Side-chain recognition between a minibinder and a cell division protein

The target was a cell division protein, or possibly one domain of it, with this sequence: MNKCYLSLEITHWVTSALPFRLSCEFSYDTQDPLAVTLLLDSDGERPVRWIFLRELLTEGMAVRSGEGDVAIWPVFDQDGEPSSFRVLLGSDHTALFEIPAEPVEDWLSRTYAMVPLGTELDGVDWDELVQLAE

Its site combined exposed strands, loops rich in acidic residues, and a hydrophobic helical stretch near the C terminus. The binder began as this 92-residue design: MKIEELLEKYKKVILLLIELERDEETGEITGKHQYYLRVFLDEDGKPRLVKFKLKKKDGKYYQTEQVTFDDEELIEAVLNEISDNIVLIKKN

Structure prediction before any mutation:
């Protein structure tokens, strides 16, 4: 199996008080093993694709992570348990989404079973590439 | 590197890029930067380039920066700038 998918409904916070529900799909491909793809509005007419590191997602679900176009951080309930996480997208950080944590944790587990953390680039000889650049 | 030429044959292109820094007087390598780039067509058929700056720590790769390019002229400028460097292309 080369690919792993998760489909779910998420929240788009248009303003701090205005939530929109939309469909979303996470995908992971072992032939692109460092990255995950988030397809926003996946059932709609104009889906939008975002790509970022799998490890950024994993870390962002535990502690605020990310620089540049993507920031991810957990949302904790009153008992201190992470029930969801938020994703802020775009160079102006204008698109905010909130996603339930548990299904994404389960899906990430499956991706790490397919390609374990730290093994993603095992077939790449970086030293050979540096020598070719000389 | 022309984006049309890369994507005419392939749906997406994954690039691993090494940029070397050198001492101008000795030619010694004084630093290297590793990047992961993905070039693809979005659902409207428009090109996108996503660039991750990588750092390796304890055998693991971490993302330190991410930038997405959605302007075709900027994407081609980025690809032309890196075409003089070592690029490993993984194709689907």
């Amino acid at each position: 199996m080369n690919k792993c998918y998760l489909s779910l409904e998420i929240t788009h916070w248009v303003t701090s008080a205005l939530p929109f529900r939309l469909s979303c799909e996470f995908s992971y491909d072992t032939q692109d093993p460092l990255a995950v793809t988030l397809l926003l509005d996946s059932d709609g007419e104009r889906p939008v694709r975002w790509i970022f590191l799998r490890e950024l997602l994993t870390e962002g679900m535990a502690v605020r992570s990310g620089e540049g176009d993507v920031a991810i951080w957990p949302v904790f309930d009153q008992d201190g348990e992470p029930s969801s996480f938020r994703v802020l997208l775009g160079s102006d950080h204008t698109a905010l989404f909130e996603i339930p944590a548990e299904p994404v944790e389960d899906w990430l587990s499956r991706t790490y079973a397919m390609v374990p953390l730290g093994t993603e680039l095992d077939g790449v000889d970086w030293d050979e590439l540096v020598q070719l650049a000389e | 590197m022309k984006i049309e030429e890369l994507l005419e044959k392939y749906k997406k292109v994954i690039l691993l890029l090494i940029e070397l820094e050198r001492d101008e007087e000795t030619g010694e390598i004084t630093g290297k930067h590793q990047y992961y780039l993905r070039v693809f067509l979005d659902e409207d058929g428009k090109p996108r380039l996503v660039k991750f700056k990588l750092k390796k720590k304890d055998g693991k790769y971490y993302q330190t920066e991410q930038v997405t390019f959605d302007d075709e002229e900027l994407i081609e400028a980025v690809l032309n700038e890196i075409s003089d460097n070592i690029v490993l292309i993984k194709k689907n």

All structures here are computed, and every effect on binding comes from a calculation on the interface, not from an experiment. Each variant was made from the running best, initially the starting design, and compared with it. Edits always refer to binder residues.

Variant 1. E43→K + I86→A changed a loop glutamate that lay against target P47 and a strand isoleucine that touched target L129, L132 and A133. The pair was predicted to bind worse and was dropped. No reliable pose emerged. Alanine probably left the hydrophobic helix less covered, while lysine brought positive charge near target R46; either could have been responsible.

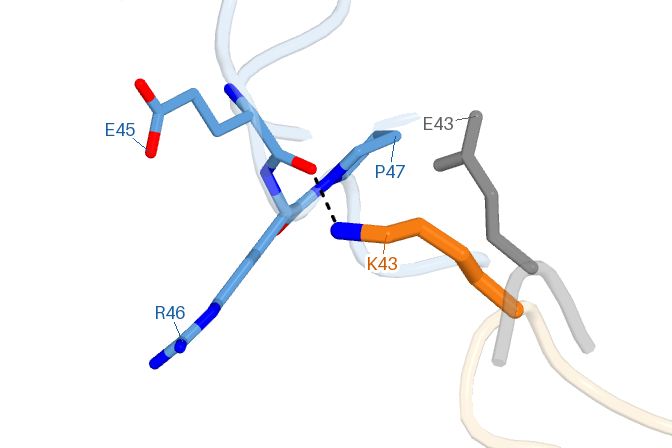
E43→K is shown near target E45, R46 and P47, with the old side chain gray, the new one orange and target residues blue, as in all close-ups. Only one of the repeated predictions is pictured each time, with dashes for its possible hydrogen bonds; the discussion ignores those that don't recur across predictions.

Variant 2. Y36→A + F52→K replaced a tyrosine that hydrogen-bonded to target D32 and touched L34, and a phenylalanine resting on target I51, F52 and L53. The predicted effect was negative, so neither edit was kept. The complex could not be modelled confidently. Losing the hydroxyl and setting a charge against nonpolar residues were both plausible costs.

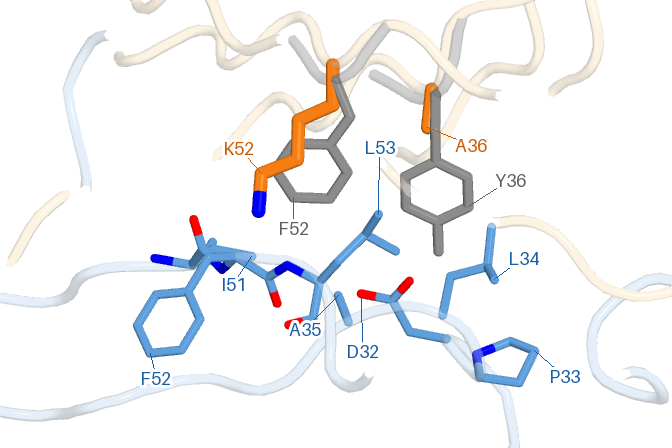
Y36→A + F52→K, laid onto the earlier design's pose, is shown with target D32, L34 and I51 to L53.

Variant 3. K32→R altered a second-strand lysine that only grazed target D127 and V130. This was expected to enhance affinity, and it became the running best. Arginine settled against target V130, perhaps because its longer, flat-ended side chain offered more surface. Elsewhere, binder R48 gained a hydrogen bond to the backbone of target R49, while some packing was lost.

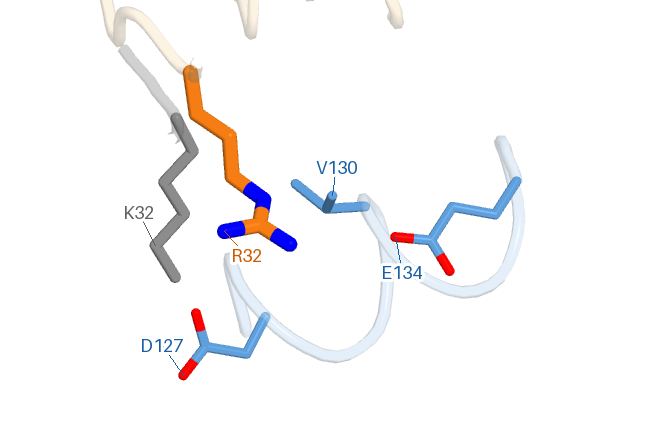
K32→R is shown beside target D127, V130 and E134.

Variant 4. R22→I + Y36→F changed an arginine with no steady target contact and the tyrosine that bonded to target D32 and touched A35 and I51. Predicted affinity was much lower, and the variant was discarded. Its placement was uncertain. Phenylalanine lacks only the hydroxyl, which suggested that the bond to D32 mattered, though the other edit may have contributed.

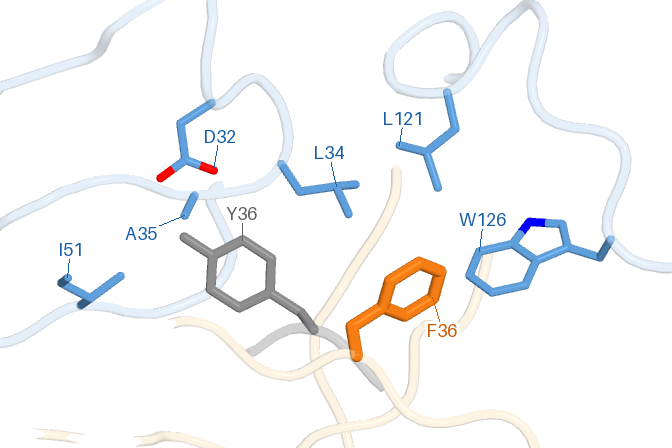
Y36→F, laid onto the earlier design's pose, is shown near target D32, L34, A35 and I51.

Variant 5. F40→M + T64→P replaced a ring lying over target R49 and I51 and a fourth-strand threonine touching target E67. The combination was predicted to be highly damaging and was rejected. It gave no trustworthy pose. Proline has no backbone NH and may have distorted a strand at the interface, but its effect was not separated from methionine's.

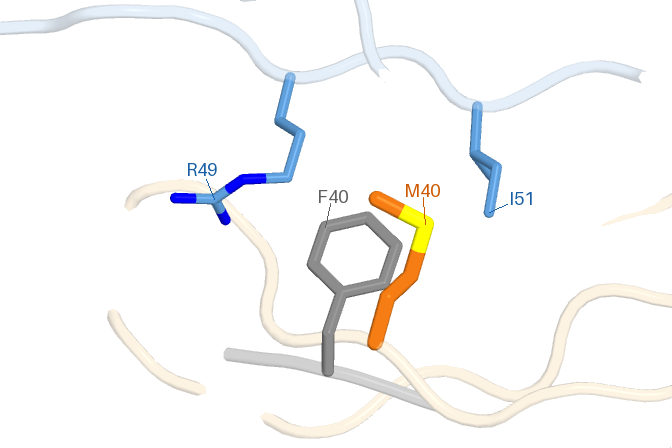
F40→M is shown with target R49 and I51.

Variant 6. L16→T + F40→M paired the same methionine edit with a change to a first-strand leucine touching target L121. The design was predicted to bind worse and was set aside. Methionine still covered target R49 and I51, threonine met target W126 instead of L121, and binder E43 lost a salt bridge to target R49. Reduced hydrophobic surface was a possible cause. The surviving pose made proline the likelier disruptor in variant 5.

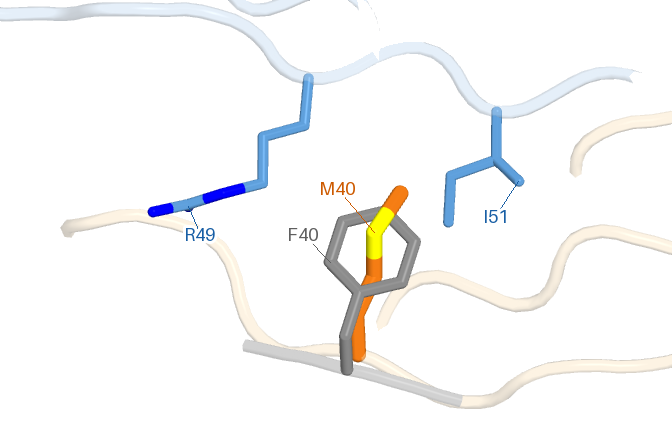
F40→M is shown alongside target R49 and I51.

Variant 7. Q34→L changed a second-strand glutamine lying against target W126. It was predicted to be tolerated, with essentially no change in affinity, and the running best stood. Leucine kept the tryptophan contact, so the amide seemed dispensable. Binder L41 gained a backbone hydrogen bond to target R49, while binder I18 and L20 left target V130.

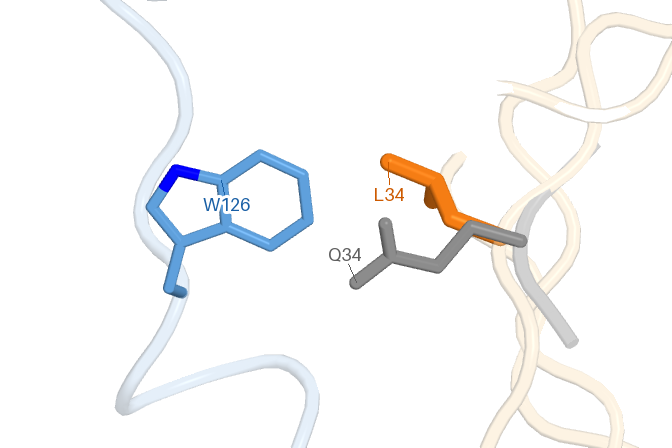
Q34→L is shown next to target W126.

Variant 8. Q66→L replaced a fourth-strand glutamine that hydrogen-bonded to the backbone of target I51, paired through its own backbone with target D69, and touched V70. This single edit was expected to reduce affinity sharply and was not kept. No dependable pose was found. Leucine's side chain cannot form hydrogen bonds, so the amide had probably anchored the binder to the target strand.

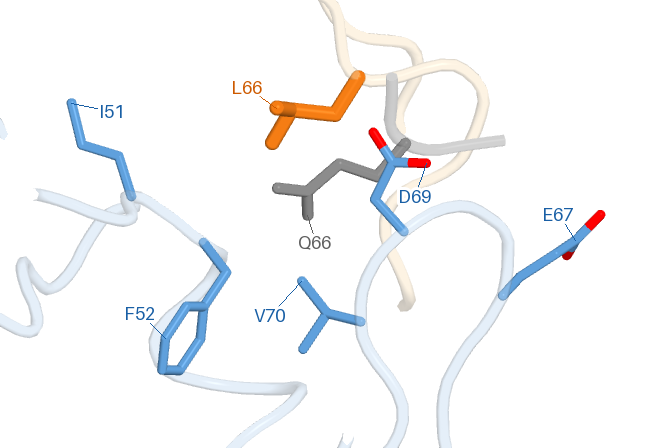
Q66→L is shown among target I51, F52, E67, D69 and V70.

Variant 9. Y36→H + I89→V changed the tyrosine bonded to target D32 and a fifth-strand isoleucine that brushed target V124. The predicted effect was strongly negative, and both edits were dropped. The binding arrangement was unresolved. Histidine can donate a hydrogen bond but is shorter than tyrosine and may not have reached D32; valine's share was unknown.

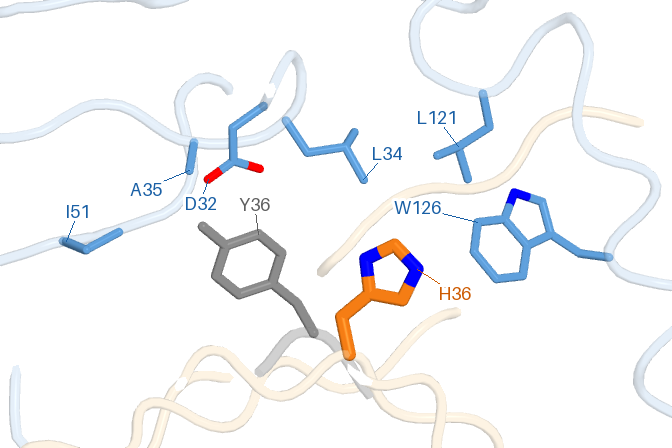
Y36→H is shown near target D32, L34, A35 and I51.

Variant 10. I14→R + I89→V combined that valine edit with replacement of a first-strand isoleucine resting against target D32. Predicted affinity was lower, leaving the running best unchanged. The model gave no firm pose, and thus no evidence that arginine paired with the nearby aspartates. Crowding by arginine or lost packing at position 89 could have explained the result.

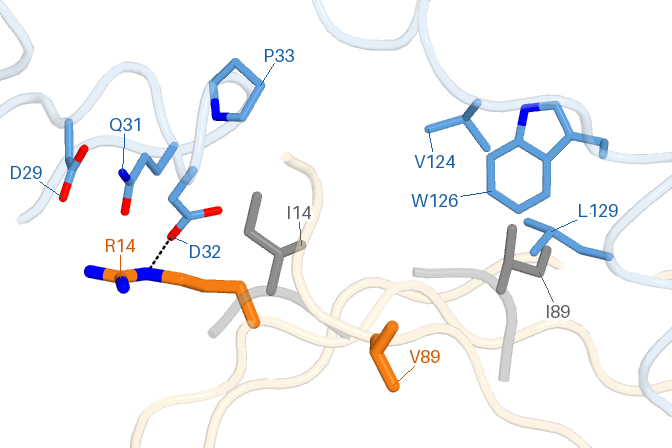
I14→R + I89→V is shown with target D29, D32, P33, V124 and L129.

Variant 11. R38→Y + F40→W replaced an arginine that formed a salt bridge with target D32 and the phenylalanine over target R49; both also touched target I51. The variant was predicted to bind far worse and was abandoned. It could not be placed with confidence. Tyrosine gave up the charge pairing, and two bulky neighbouring rings may have overcrowded the face.

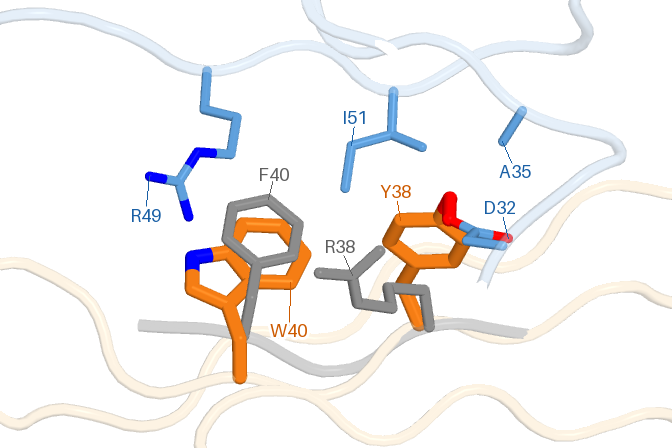
R38→Y + F40→W is shown with target D32, A35, R49 and I51.

Variant 12. K56→R + F69→Y edited third- and fourth-strand residues, neither in steady contact with the target. Together they were predicted to be advantageous, and both entered the running best. Arginine hydrogen-bonded to the backbone of target G118, tyrosine made no lasting contact, and binder E43 lost its salt bridge to target R49. Arginine's reach offered one explanation, though an indirect effect of tyrosine remained possible.

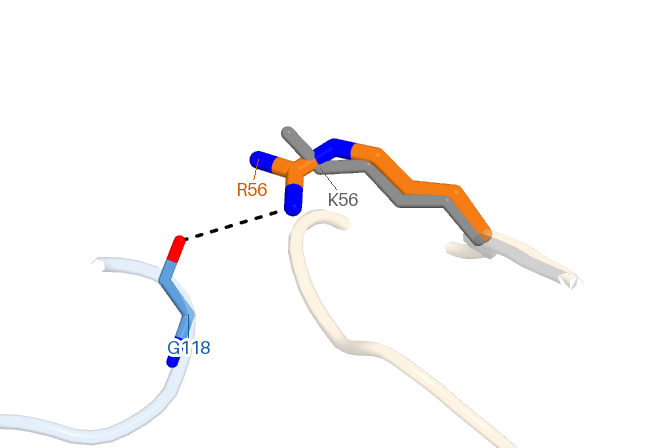
K56→R is shown beside target G118.

Variant 13. V13→G + F52→I changed a first-strand valine with no steady target contact and the third-strand phenylalanine lying on target F52 and L53. The design was predicted to bind better and became the running best. Isoleucine kept those partners, while glycine made no stable contact. Binder Y61 gained a hydrogen bond to target W126 and binder E43 regained its salt bridge, although binder R56 released target G118. A smaller residue at 52 may have let the surfaces reseat.

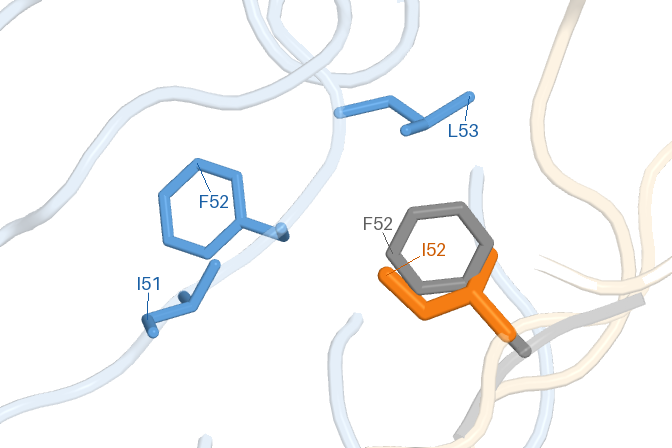
F52→I is shown against target I51, F52 and L53.

Variant 14. Q63→V replaced a fourth-strand glutamine that hydrogen-bonded to the backbone of target L53, touched L53 and L56, and bonded through its own backbone to target E55. Predicted affinity was far lower, so glutamine stayed. Valine preserved the leucine contacts but lost the hydrogen bonds, and binder T64 lost its backbone pairing with target E67. Hydrophobic contact apparently could not replace the polar anchoring.

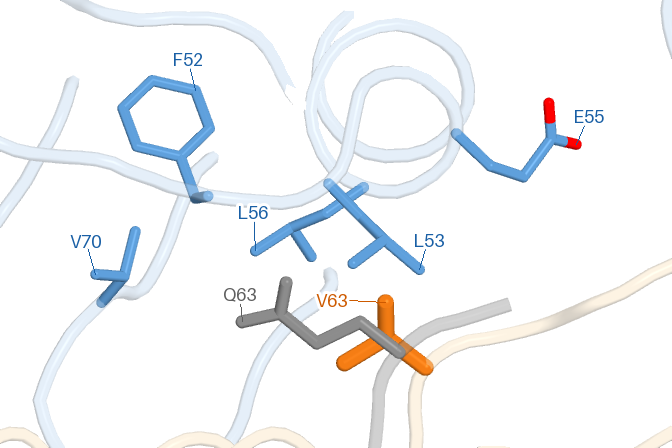
Q63→V is shown among target F52, L53, E55, L56 and V70.

Variant 15. Q34→L + E65→K revisited the glutamine on target W126 and changed a fourth-strand glutamate lying against target E67. The predicted effect was positive, and this became the running best. Both new residues kept the old partners, and binder Y10 gained a hydrogen bond to target D32. Since Q34→L alone had been neutral in an earlier background, relief of repulsion at position 65 was the likelier cause, although no salt bridge appeared there.

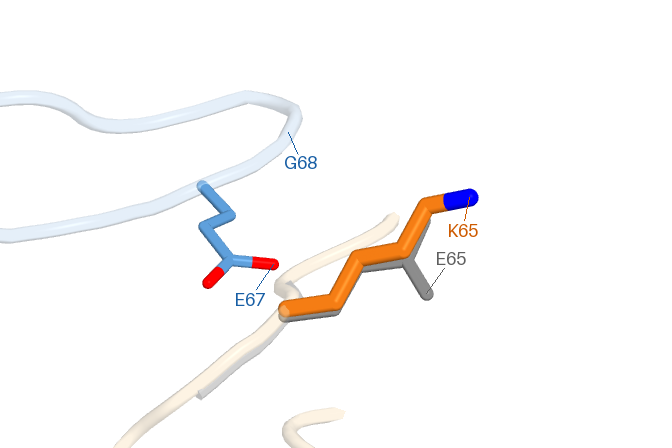
E65→K is shown beside target E67 and G68.

Variant 16. R22→A + Y36→L changed an arginine just reaching target E134 and the tyrosine that bonded to target D32 and touched L34 and A35. The pair was expected to reduce affinity and was not adopted. Alanine made no steady contact, and leucine retained only target L34. The missing bond to D32 again offered a reason, despite new contacts elsewhere.

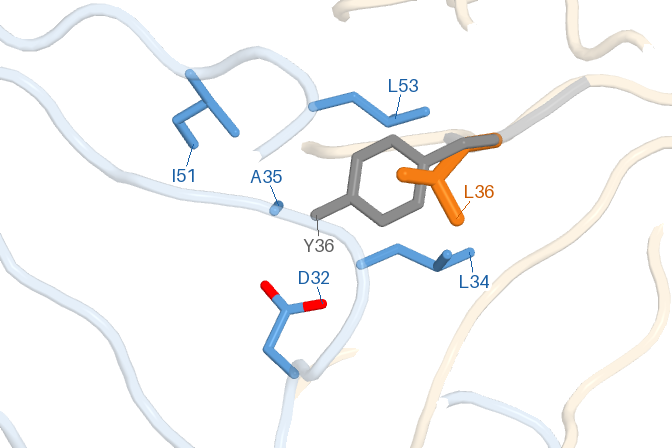
Y36→L is shown with target D32, L34, A35, I51 and L53.

Variant 17. Y62→R + Q63→F replaced a tyrosine resting on target E55 and the glutamine bonded to the backbone of target L53. This was predicted to be severely damaging and was rejected. Arginine formed salt bridges with target E55 and E59, and phenylalanine touched target L53, L56 and G66, but the glutamine's hydrogen bonds vanished. As with valine, their loss probably outweighed the gains.

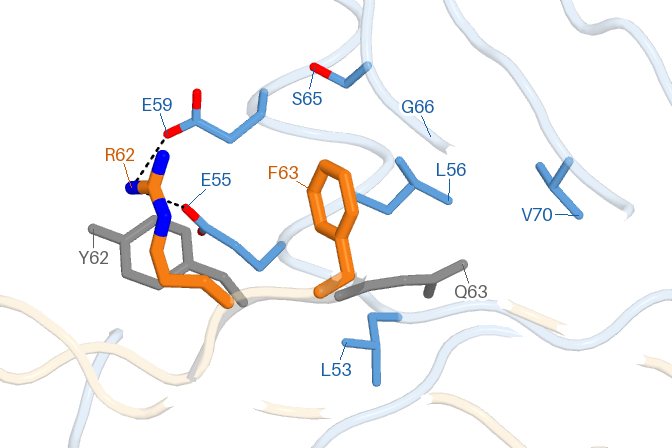
Y62→R + Q63→F is shown with target L53, E55, L56, E59 and G66.

Variant 18. I52→F restored the original residue where isoleucine touched target F52 and L53. The reversion was predicted to bind much worse, so isoleucine was retained. The ring added contact with target I51, but binder Y36 lost packing against target D32 and A35, and binder L20 left target E134. This isolated a preference for isoleucine in this background, probably because the ring shifted the wider interface.

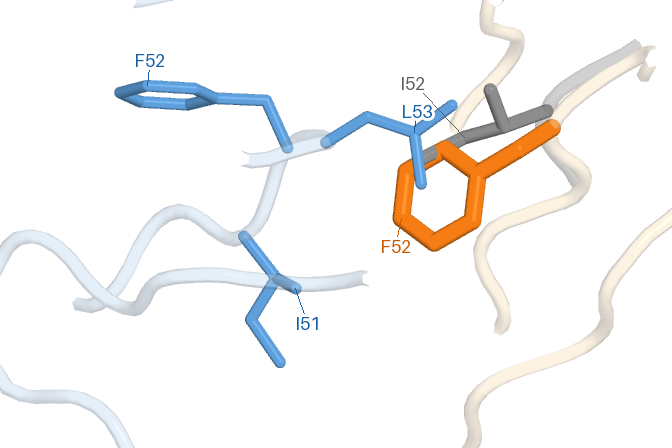
I52→F is shown against target I51, F52 and L53.

Variant 19. E43→D + Q66→E changed a loop glutamate skimming target R46 and P47, and the glutamine bonded to the backbones of target I51, E67 and D69. The pair was expected to reduce affinity greatly and was discarded. Aspartate rested on target P47, but E66 made only glancing contacts, and binder D44 lost its salt bridge to target R46. Charged glutamate cannot donate a hydrogen bond and was probably repelled by the acidic loop.

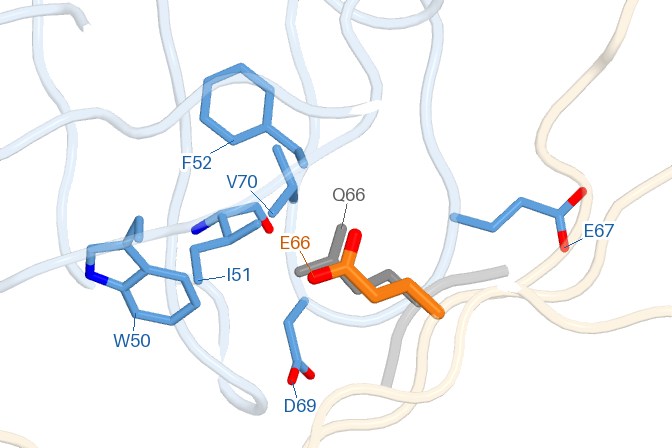
Q66→E is shown among target I51, F52, E67, D69 and V70.

The overall best was variant 15, carrying V13→G + K32→R + Q34→L + F52→I + K56→R + E65→K + F69→Y. It had a confidently modelled interface and was predicted to bind far better than the starting design. Its sequence was: MKIEELLEKYKKGILLLIELERDEETGEITGRHLYYLRVFLDEDGKPRLVKIKLKRKDGKYYQTKQVTYDDEELIEAVLNEISDNIVLIKKN

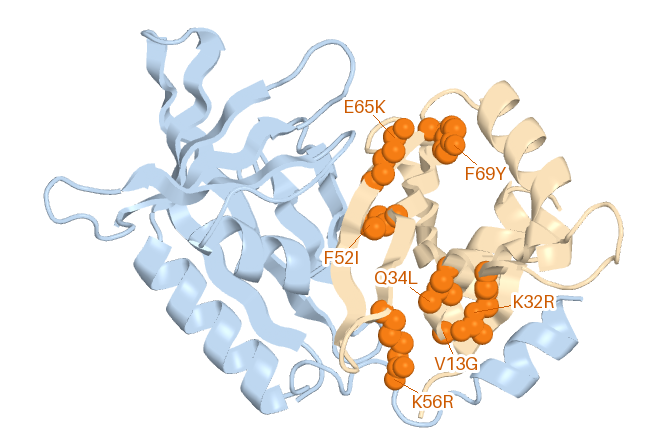
The whole final complex is shown with the target pale blue, the binder pale orange and side chains that differ from the start as orange spheres.

The predictions favored, above all, glutamines at binder positions 63 and 66, whose amides bonded to the backbone of target L53 and I51. They also favored an intact fourth strand pairing with the target's E67 to D69 loop, with lysine rather than glutamate apparently suiting position 65. Around target D32, they supported keeping binder Y36 as a hydrogen-bond donor and R38 as a countercharge, although both were changed only alongside other edits.

For packing, the models preferred isoleucine to phenylalanine at binder position 52, against target F52 and L53. Binder F40 covered target R49 and I51, while binder I18, Y61 and I89 met the hydrophobic patch around target L121, V124, W126 and L129. Position 34 accepted glutamine or leucine. Arginine was favored at 32 and, less certainly, at 56, though neither held a steady contact in the final model.

The predictions argued against trading the backbone-bonding amides for hydrophobic or acidic side chains, and more tentatively against proline in the pairing strand or trimming residues over the hydrophobic patch. Added salt bridges or larger rings brought no predicted gain when existing anchors were lost.